Side-chain substitutions in a minibinder directed at an FHA domain-containing protein

The starting design is a 64-residue minibinder that lays a β-sheet against an FHA domain-containing protein from Eubacteriales, pairing its fourth strand with the target's C-terminal strand. All structures and outcomes described here are computational predictions, not measurements.

Target sequence: MIIGKAGQGQRPDVDLSDCAYSSFVDFQHAILNFCLDQWYVEDAESHNGVKVEKAEDGECYKVIHHPCRVSAGDILHIANTRLLLT

Starting design: RIISRRRVRSPDGDLYFIFRFRKDDGSVIYFVFVLKDNILRLLSQEEAEKALKELEGYEVEEEQ

Computed backbone of the complex, before any changes:
């Protein structure tokens, strides 16, 4: 499933167009996959990047080159927009 | 794999993205995202089930 913003006749699966920081979000910014009961986030070659803030240590890890596993309590940063996993 | 996608706006103005998803074993689960106050939340399975019941009476804003 695609996270991004709507534009010019296209709409992602999770549409961040209504967020205050949507100008920093690419039309196809990140990919969120559910596989074997685990969530994985990938950067879709975004201009502003994707980070994962791990709940266990509060540290942000930039998602590059490889899918990153995410769990409940983690916060995904789609550019400056936060996605809270519960 | 995503089977269906719905976009529903609540009376409070919150935007829900509802996905029906097929697991590898053939079972179907729902994922519900809520956009509220510039924060996007992925609801737990328990929260998603409650939200689906609450939204059942509302008109679907968009369905793909």
């Amino acid at each position: 499933m695609i996270i991004g913003k709507a534009g010019q006749g296209q709409r992602p699966d999770v549409d961040l167009s209504d967020c205050a920081y949507s100008s920093f979000v690419d039309f196809q910014h990140a990919i969120l996959n559910f596989c074997l009961d685990q969530w994985y986030v990938e950067d879709a070659e975004s201009h502003n990047g994707v980070k994962v803030e791990k709940a266990e240590d509060g540290e942000c890890y930039k998602v590059i080159h490889h899918p990153c596993r995410v769990s409940a309590g983690d916060i995904l940063h789609i550019a400056n927009t936060r996605l809270l996993l519960t | 794999r995503i089977i269906s996608r719905r976009r529903v706006r609540s009376p409070d103005g919150d935007l829900y993205f509802i996905f029906r998803f097929r697991k590898d074993d053939g079972s179907v689960i729902y994922f519900v995202f809520v956009l509220k106050d510039n924060i996007l939340r992925l609801l737990s399975q328990e929260e998603a089930e409650k939200a689906l019941k609450e939204l059942e009476g509302y008109e679907v804003e968009e369905e793909q």

The binder's Phe19, Phe21, Ile29, Phe31, Phe33, Leu40 and Leu42 cover a nonpolar target surface that includes Met1, Val14, Phe34, Trp39, Leu83 and Leu85. Nearby, Arg5, Arg7 and Arg9 on the binder's first strand form salt bridges to the target's Asp13, Asp15 and Asp18. Each trial substitutes binder residues in the parent sequence, meaning the best design so far, and is compared with it.

In the first trial, Ile2Val + Ile29Tyr + Leu42Val is expected to hurt binding. In the parent, these strand residues rest on the target's Met1, Phe34, and Trp39 and Leu85, respectively. The valines shorten the nonpolar side chains while tyrosine adds bulk, but the model cannot place the variant reliably, so the cause is uncertain.

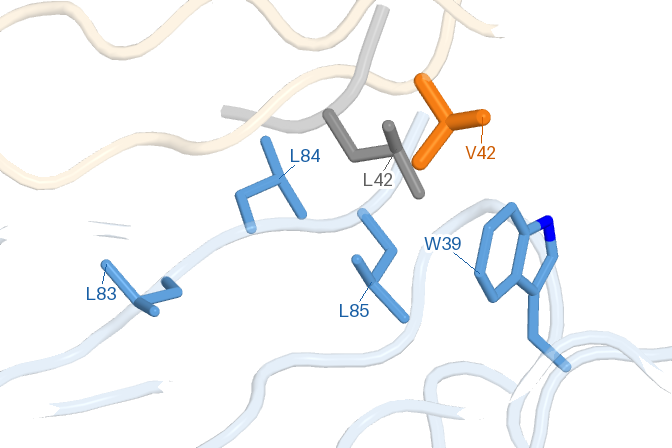
Leu42Val near target Trp39 and Leu85, with the old side chain gray, the new one orange and target residues blue. Each close-up shows one of several predicted models, with close polar atoms joined by dashes; the text goes by what most predictions agree on, which may be fewer bonds.

Predicted binding is weaker with Arg5Leu + Phe21Met + Leu42Arg. Leucine cannot reproduce Arg5's salt bridge to target Asp13, methionine replaces the ring lying on target Phe34, and arginine brings charge to a nonpolar site. Any of these could explain why no dependable complex emerges.

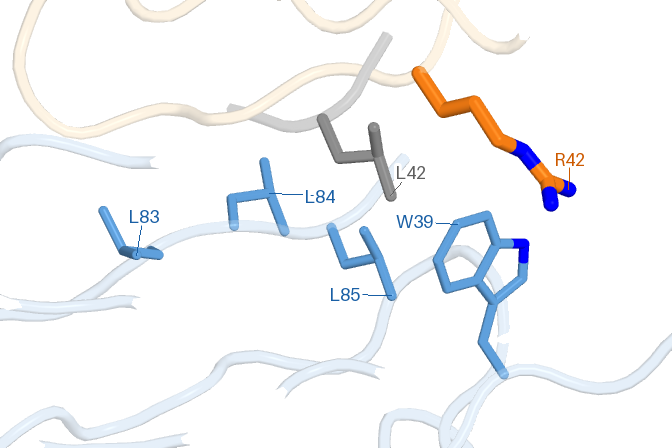
Leu42Arg beside target Trp39, Leu83, Leu84 and Leu85.

Phe17Leu + Phe33Tyr is computed to be unfavorable, and the binding geometry is unresolved. In the parent, Phe17 on the second strand lies against target Asp15, while Phe33 on the third nestles among target Met1, Val14, Leu32 and Leu83. A hydroxyl may be hard to accommodate in such hydrophobic surroundings.

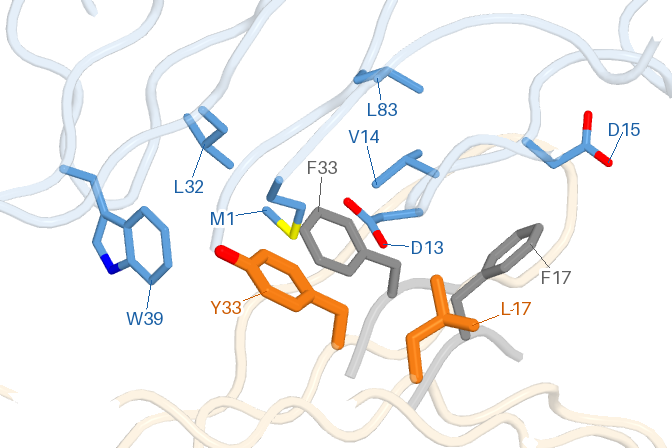
Phe33Tyr and Phe17Leu among target Met1, Val14, Asp15, Leu32 and Leu83.

The Arg5Lys + Phe19Asp variant is less likely to bind, by the model, which finds no convincing arrangement for it. Lysine preserves the charge facing target Asp13. The likelier culprit is aspartate, which replaces a second-strand ring covering target Met1, Asp13 and Val14 with negative charge beside an acidic loop.

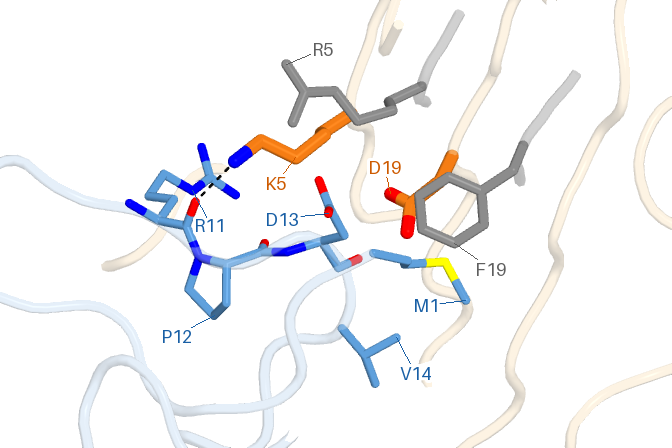
Arg5Lys and Phe19Asp near target Met1, Arg11, Asp13 and Val14.

Phe31Met + Ser44Asn leaves predicted binding essentially unchanged and is not retained. On the third strand, methionine touches target Phe34 and Trp39 as phenylalanine did, suggesting that a ring is dispensable. Loop residue 44 keeps its backbone hydrogen bond to target Thr86 and adds packing there, while binder Ile29 loses target Phe34.

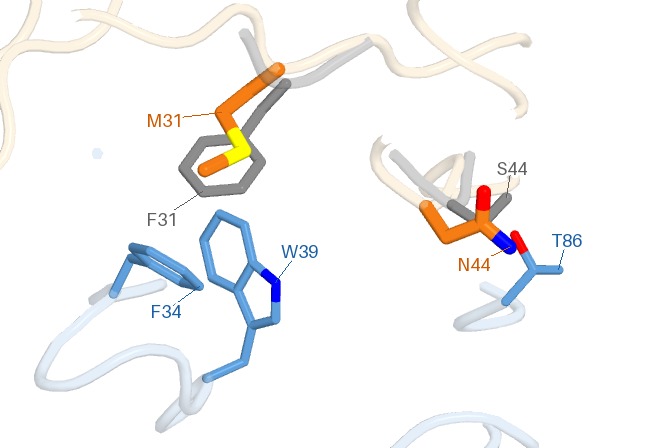
Phe31Met and Ser44Asn with target Phe34, Trp39 and Thr86.

Phe19Trp + Leu42His is expected to reduce affinity. The larger tryptophan may crowd the target around Met1 and Val14, and histidine is a polar replacement for the leucine against target Trp39 and Leu85. Without a trustworthy modelled complex, neither explanation can be preferred.

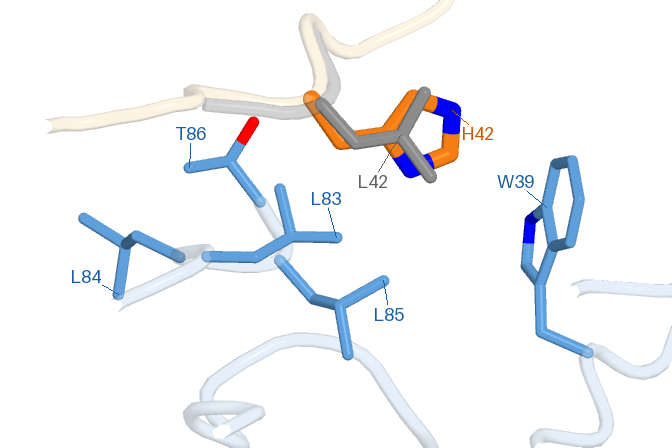
Leu42His, overlaid on the earlier design's pose, near target Trp39, Leu85 and Thr86.

With Lys23Leu + Leu40Phe + Glu62Ile, predicted binding is weaker and the binder's placement uncertain. Lys23 on the second strand and Glu62 on the fifth had formed salt bridges to target Asp37 and Arg11, which nonpolar replacements cannot do. Phenylalanine may also be too large where Leu40 met target Val14 and Leu83.

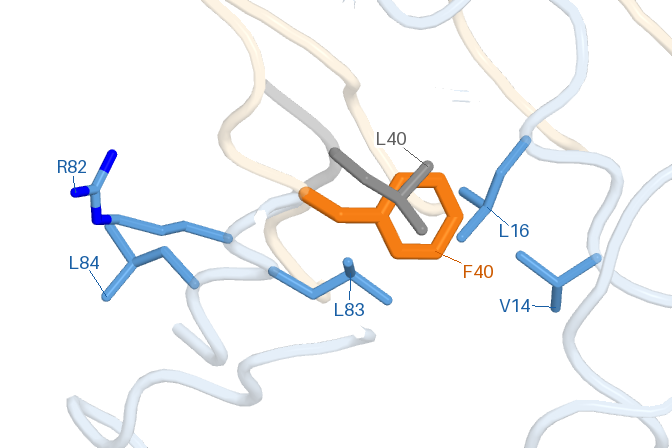
Leu40Phe beside target Val14, Leu16 and Leu83.

Phe19Leu + Leu52Val is computed to be roughly neutral, so the parent stands. Leucine at 19 gives up target Val14 but keeps Met1 and Asp13, suggesting that a smaller hydrophobic group suffices. Position 52, in the binder's helix, has no persistent target contact with either residue.

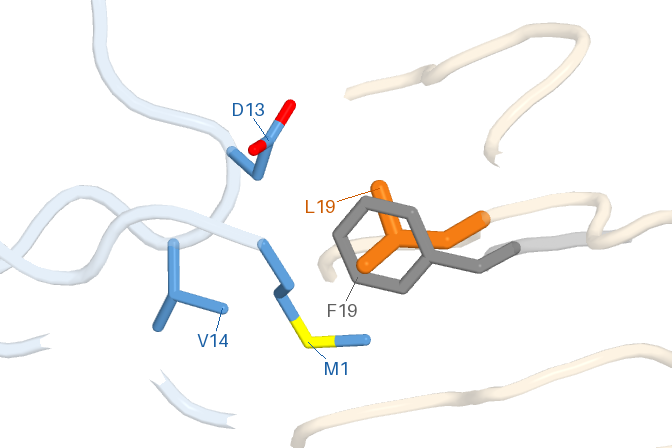
Phe19Leu with target Met1, Asp13 and Val14.

Asn38Asp + Leu40Val is expected to enhance affinity and becomes the parent sequence. Loop residue 38 keeps its hydrogen bond to the backbone of target Ala20 and now also touches Cys19. Val40 loses target Val14 but retains Leu83 and the backbone bonds to Arg82 and Leu84, while binder Ile39 gains contact with target Leu84. Valine's preference for β-strands may suit this paired edge, although the two substitutions' effects are not separated.

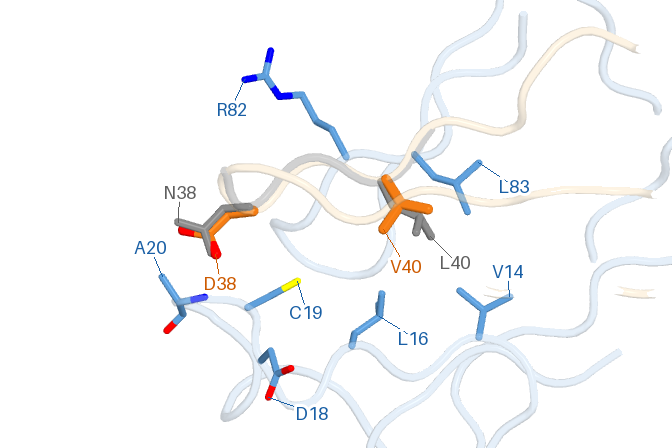
Leu40Val and Asn38Asp near target Val14, Cys19, Ala20 and Leu83.

Val40Leu + Glu62Val is expected to hurt. Leucine regains target Val14, but binder Ile39 slips off target Leu84, and valine at 62 forfeits the salt bridge to target Arg11. The result fits a preference for valine at 40, for an acid at 62, or both.

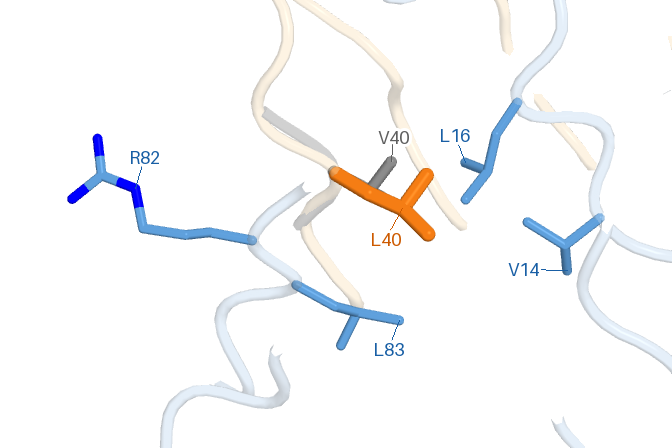
Val40Leu with target Val14, Leu16, Arg82 and Leu83.

The model rates Phe17Trp + Ile39Glu + Glu47Arg as less likely to bind. Tryptophan still lies on target Asp15, and Glu39 on the fourth strand trades packing on target Leu84 for a salt bridge to Arg82. Helix residue 47 loses its hydrogen bond to target Thr86, and binder Arg9 its salt bridge to target Asp18. The new, probably exposed charge pair apparently fails to compensate.

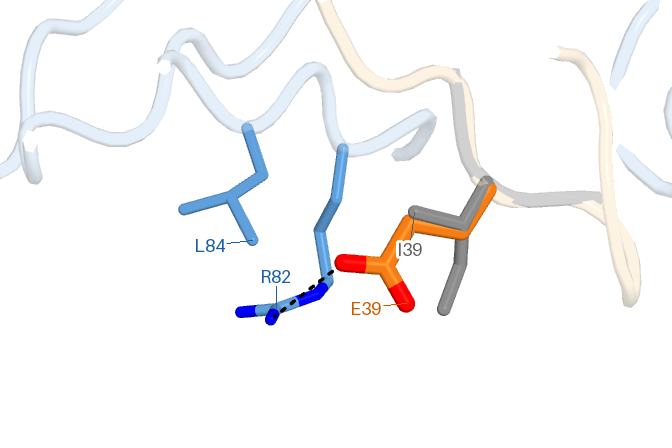
Ile39Glu beside target Arg82 and Leu84.

Arg7Tyr + Phe17Tyr + Phe31Asn is computed to be unfavorable. Tyr7 and Tyr17 gain hydrogen bonds to the target backbone at Asp13 and Asp15, respectively, but Arg7's salt bridge to Asp15 disappears. Polar Asn31 keeps target Trp39 while losing Phe34. Lost charge pairing and poorer nonpolar coverage plausibly outweigh the added bonds.

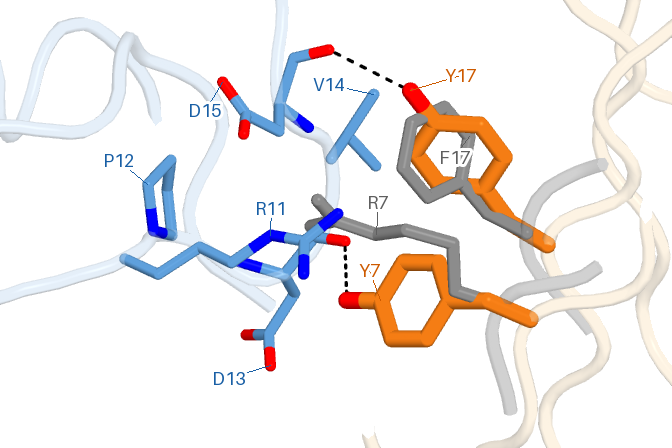
Arg7Tyr and Phe17Tyr along the target loop from Arg11 to Asp15.

Predicted binding is stronger with Val8Ile + Phe19Leu + Phe31Ile, and all three are carried forward. Ile31 exchanges target Phe34 for Met1 while keeping Trp39, and Leu19 again releases target Val14. Binder Arg5 gains a hydrogen bond to the backbone of target Arg11, and Arg7 a salt bridge to Asp18. Since Phe19Leu appeared in a neutral pair earlier and first-strand residue 8 makes no lasting contact, repacking around Ile31 is a plausible but unproven explanation.

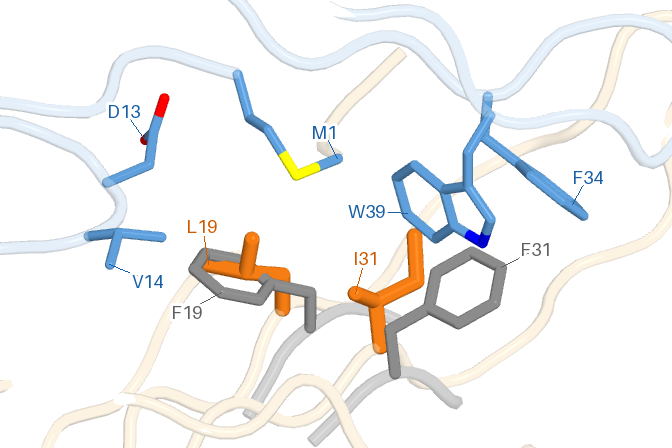
Phe19Leu and Phe31Ile with target Met1, Asp13, Val14, Phe34 and Trp39.

Leu15Ile + Glu59Pro makes little difference to predicted binding and is set aside. On the second strand, Ile15 rests against target Asp18, which leucine only grazed, while binder Lys23 loses packing on target Phe34. Loop position 59 remains clear of the target.

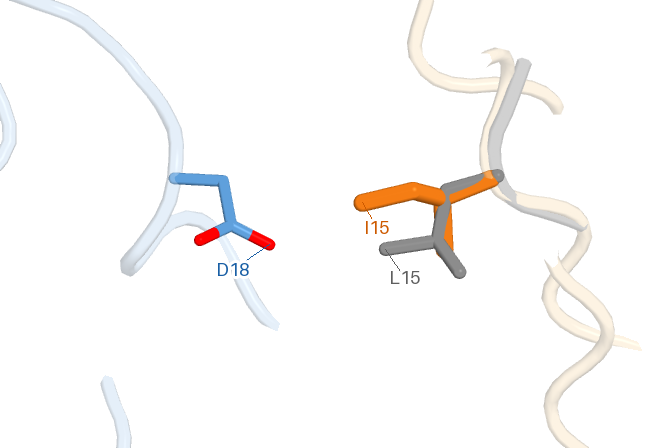
Leu15Ile beside target Asp18.

Arg1Met + Glu59Pro is expected to help, and this variant becomes the parent. Neither the binder's first residue nor position 59 engages the target steadily, before or after, so contacts do not explain the gain. Proline might stiffen its loop, but it was also present in the preceding neutral pair.

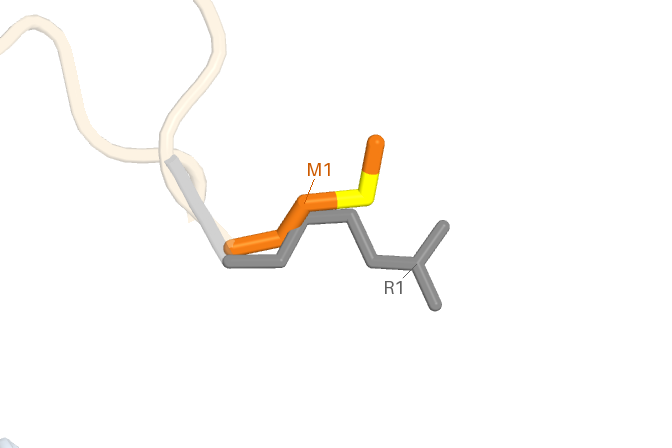
Arg1Met on the binder, with no target residue close enough to be drawn.

Leu15Ile + Arg41Ile + Glu46Lys is computed to be favorable and is adopted. Ile15 again meets target Asp18. Ile41 only brushes target Leu84 and Thr86, whereas arginine lay against Leu84; helix position 46 has no stable contact, and binder Glu47 loses its hydrogen bond to target Thr86. The contacts offer little explanation, though β-branched isoleucine may steady the pairing strand.

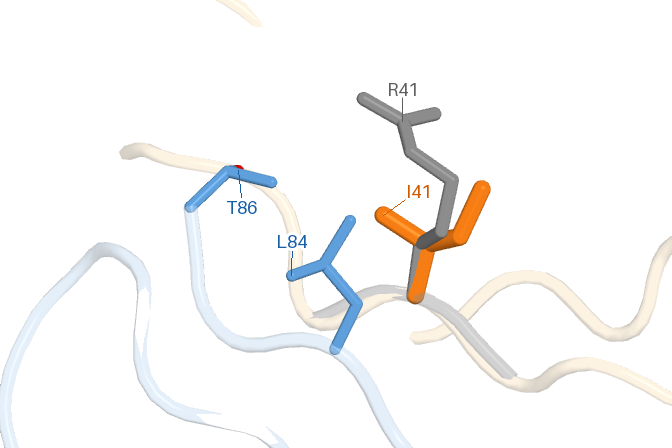
Arg41Ile near target Leu84 and Thr86.

Predicted binding is far weaker with Leu19Ala + Phe21Asn + Ile29Val. Ala19 keeps target Met1 but loses Asp13, Asn21 no longer covers Met1 or Phe34, and Val29 falls short of Phe34. Binder Lys23 also loses target Phe34 and its salt bridge to Asp37. Shrinking these sheet residues together probably strips away much of the hydrophobic interface.

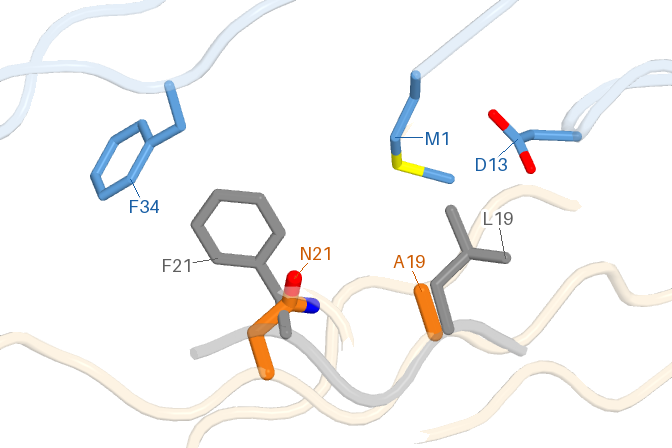
Leu19Ala and Phe21Asn with target Met1, Asp13 and Phe34.

The best design is therefore the parent that acquired Leu15Ile + Arg41Ile + Glu46Lys. It also carries Arg1Met, Val8Ile, Phe19Leu, Phe31Ile, Asn38Asp, Leu40Val and Glu59Pro. Its interface is modelled with confidence, and its predicted binding is far stronger than that of the starting design.

Final design: MIISRRRIRSPDGDIYFILRFRKDDGSVIYIVFVLKDDIVILLSQKEAEKALKELEGYPVEEEQ

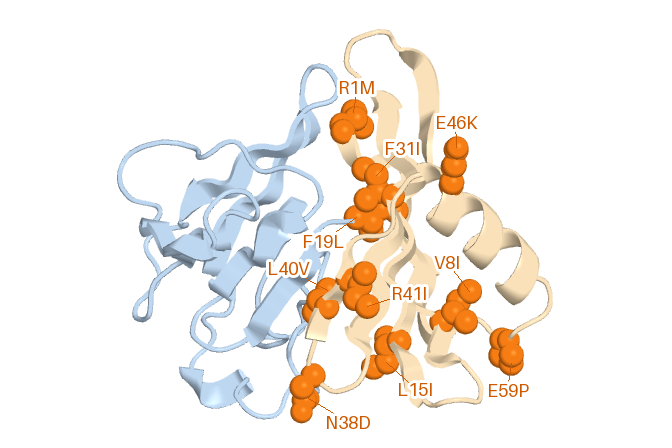
The whole final complex, with the target pale blue, the binder pale orange and side chains that differ from the start as orange spheres.

For this target, the predictions favor a hydrophobic sheet face anchored by strand pairing. Binder Val40 and Leu42 make backbone hydrogen bonds to target Arg82, Leu84 and Thr86, while their side chains cover Leu83, Trp39 and Leu85. Binder Phe33 occupies the site formed by target Met1, Val14, Leu32 and Leu83, and Phe21 and Ile29 cover target Phe34. Medium-sized aliphatic residues serve at binder positions 19 and 31.

Around this core, the predictions favor complementary charge: binder Arg5 and Arg7 against target Asp13, Asp15 and Asp18, Lys23 against target Asp37, and Glu62 against target Arg11, with binder Asp38 bonded to the backbone of target Ala20. They disfavor designs that put polar or very small residues in the core, enlarge positions 19, 33 or 40, replace Leu42, or remove these salt bridges. Because the substitutions were tested in groups, these preferences are inferences rather than isolated effects.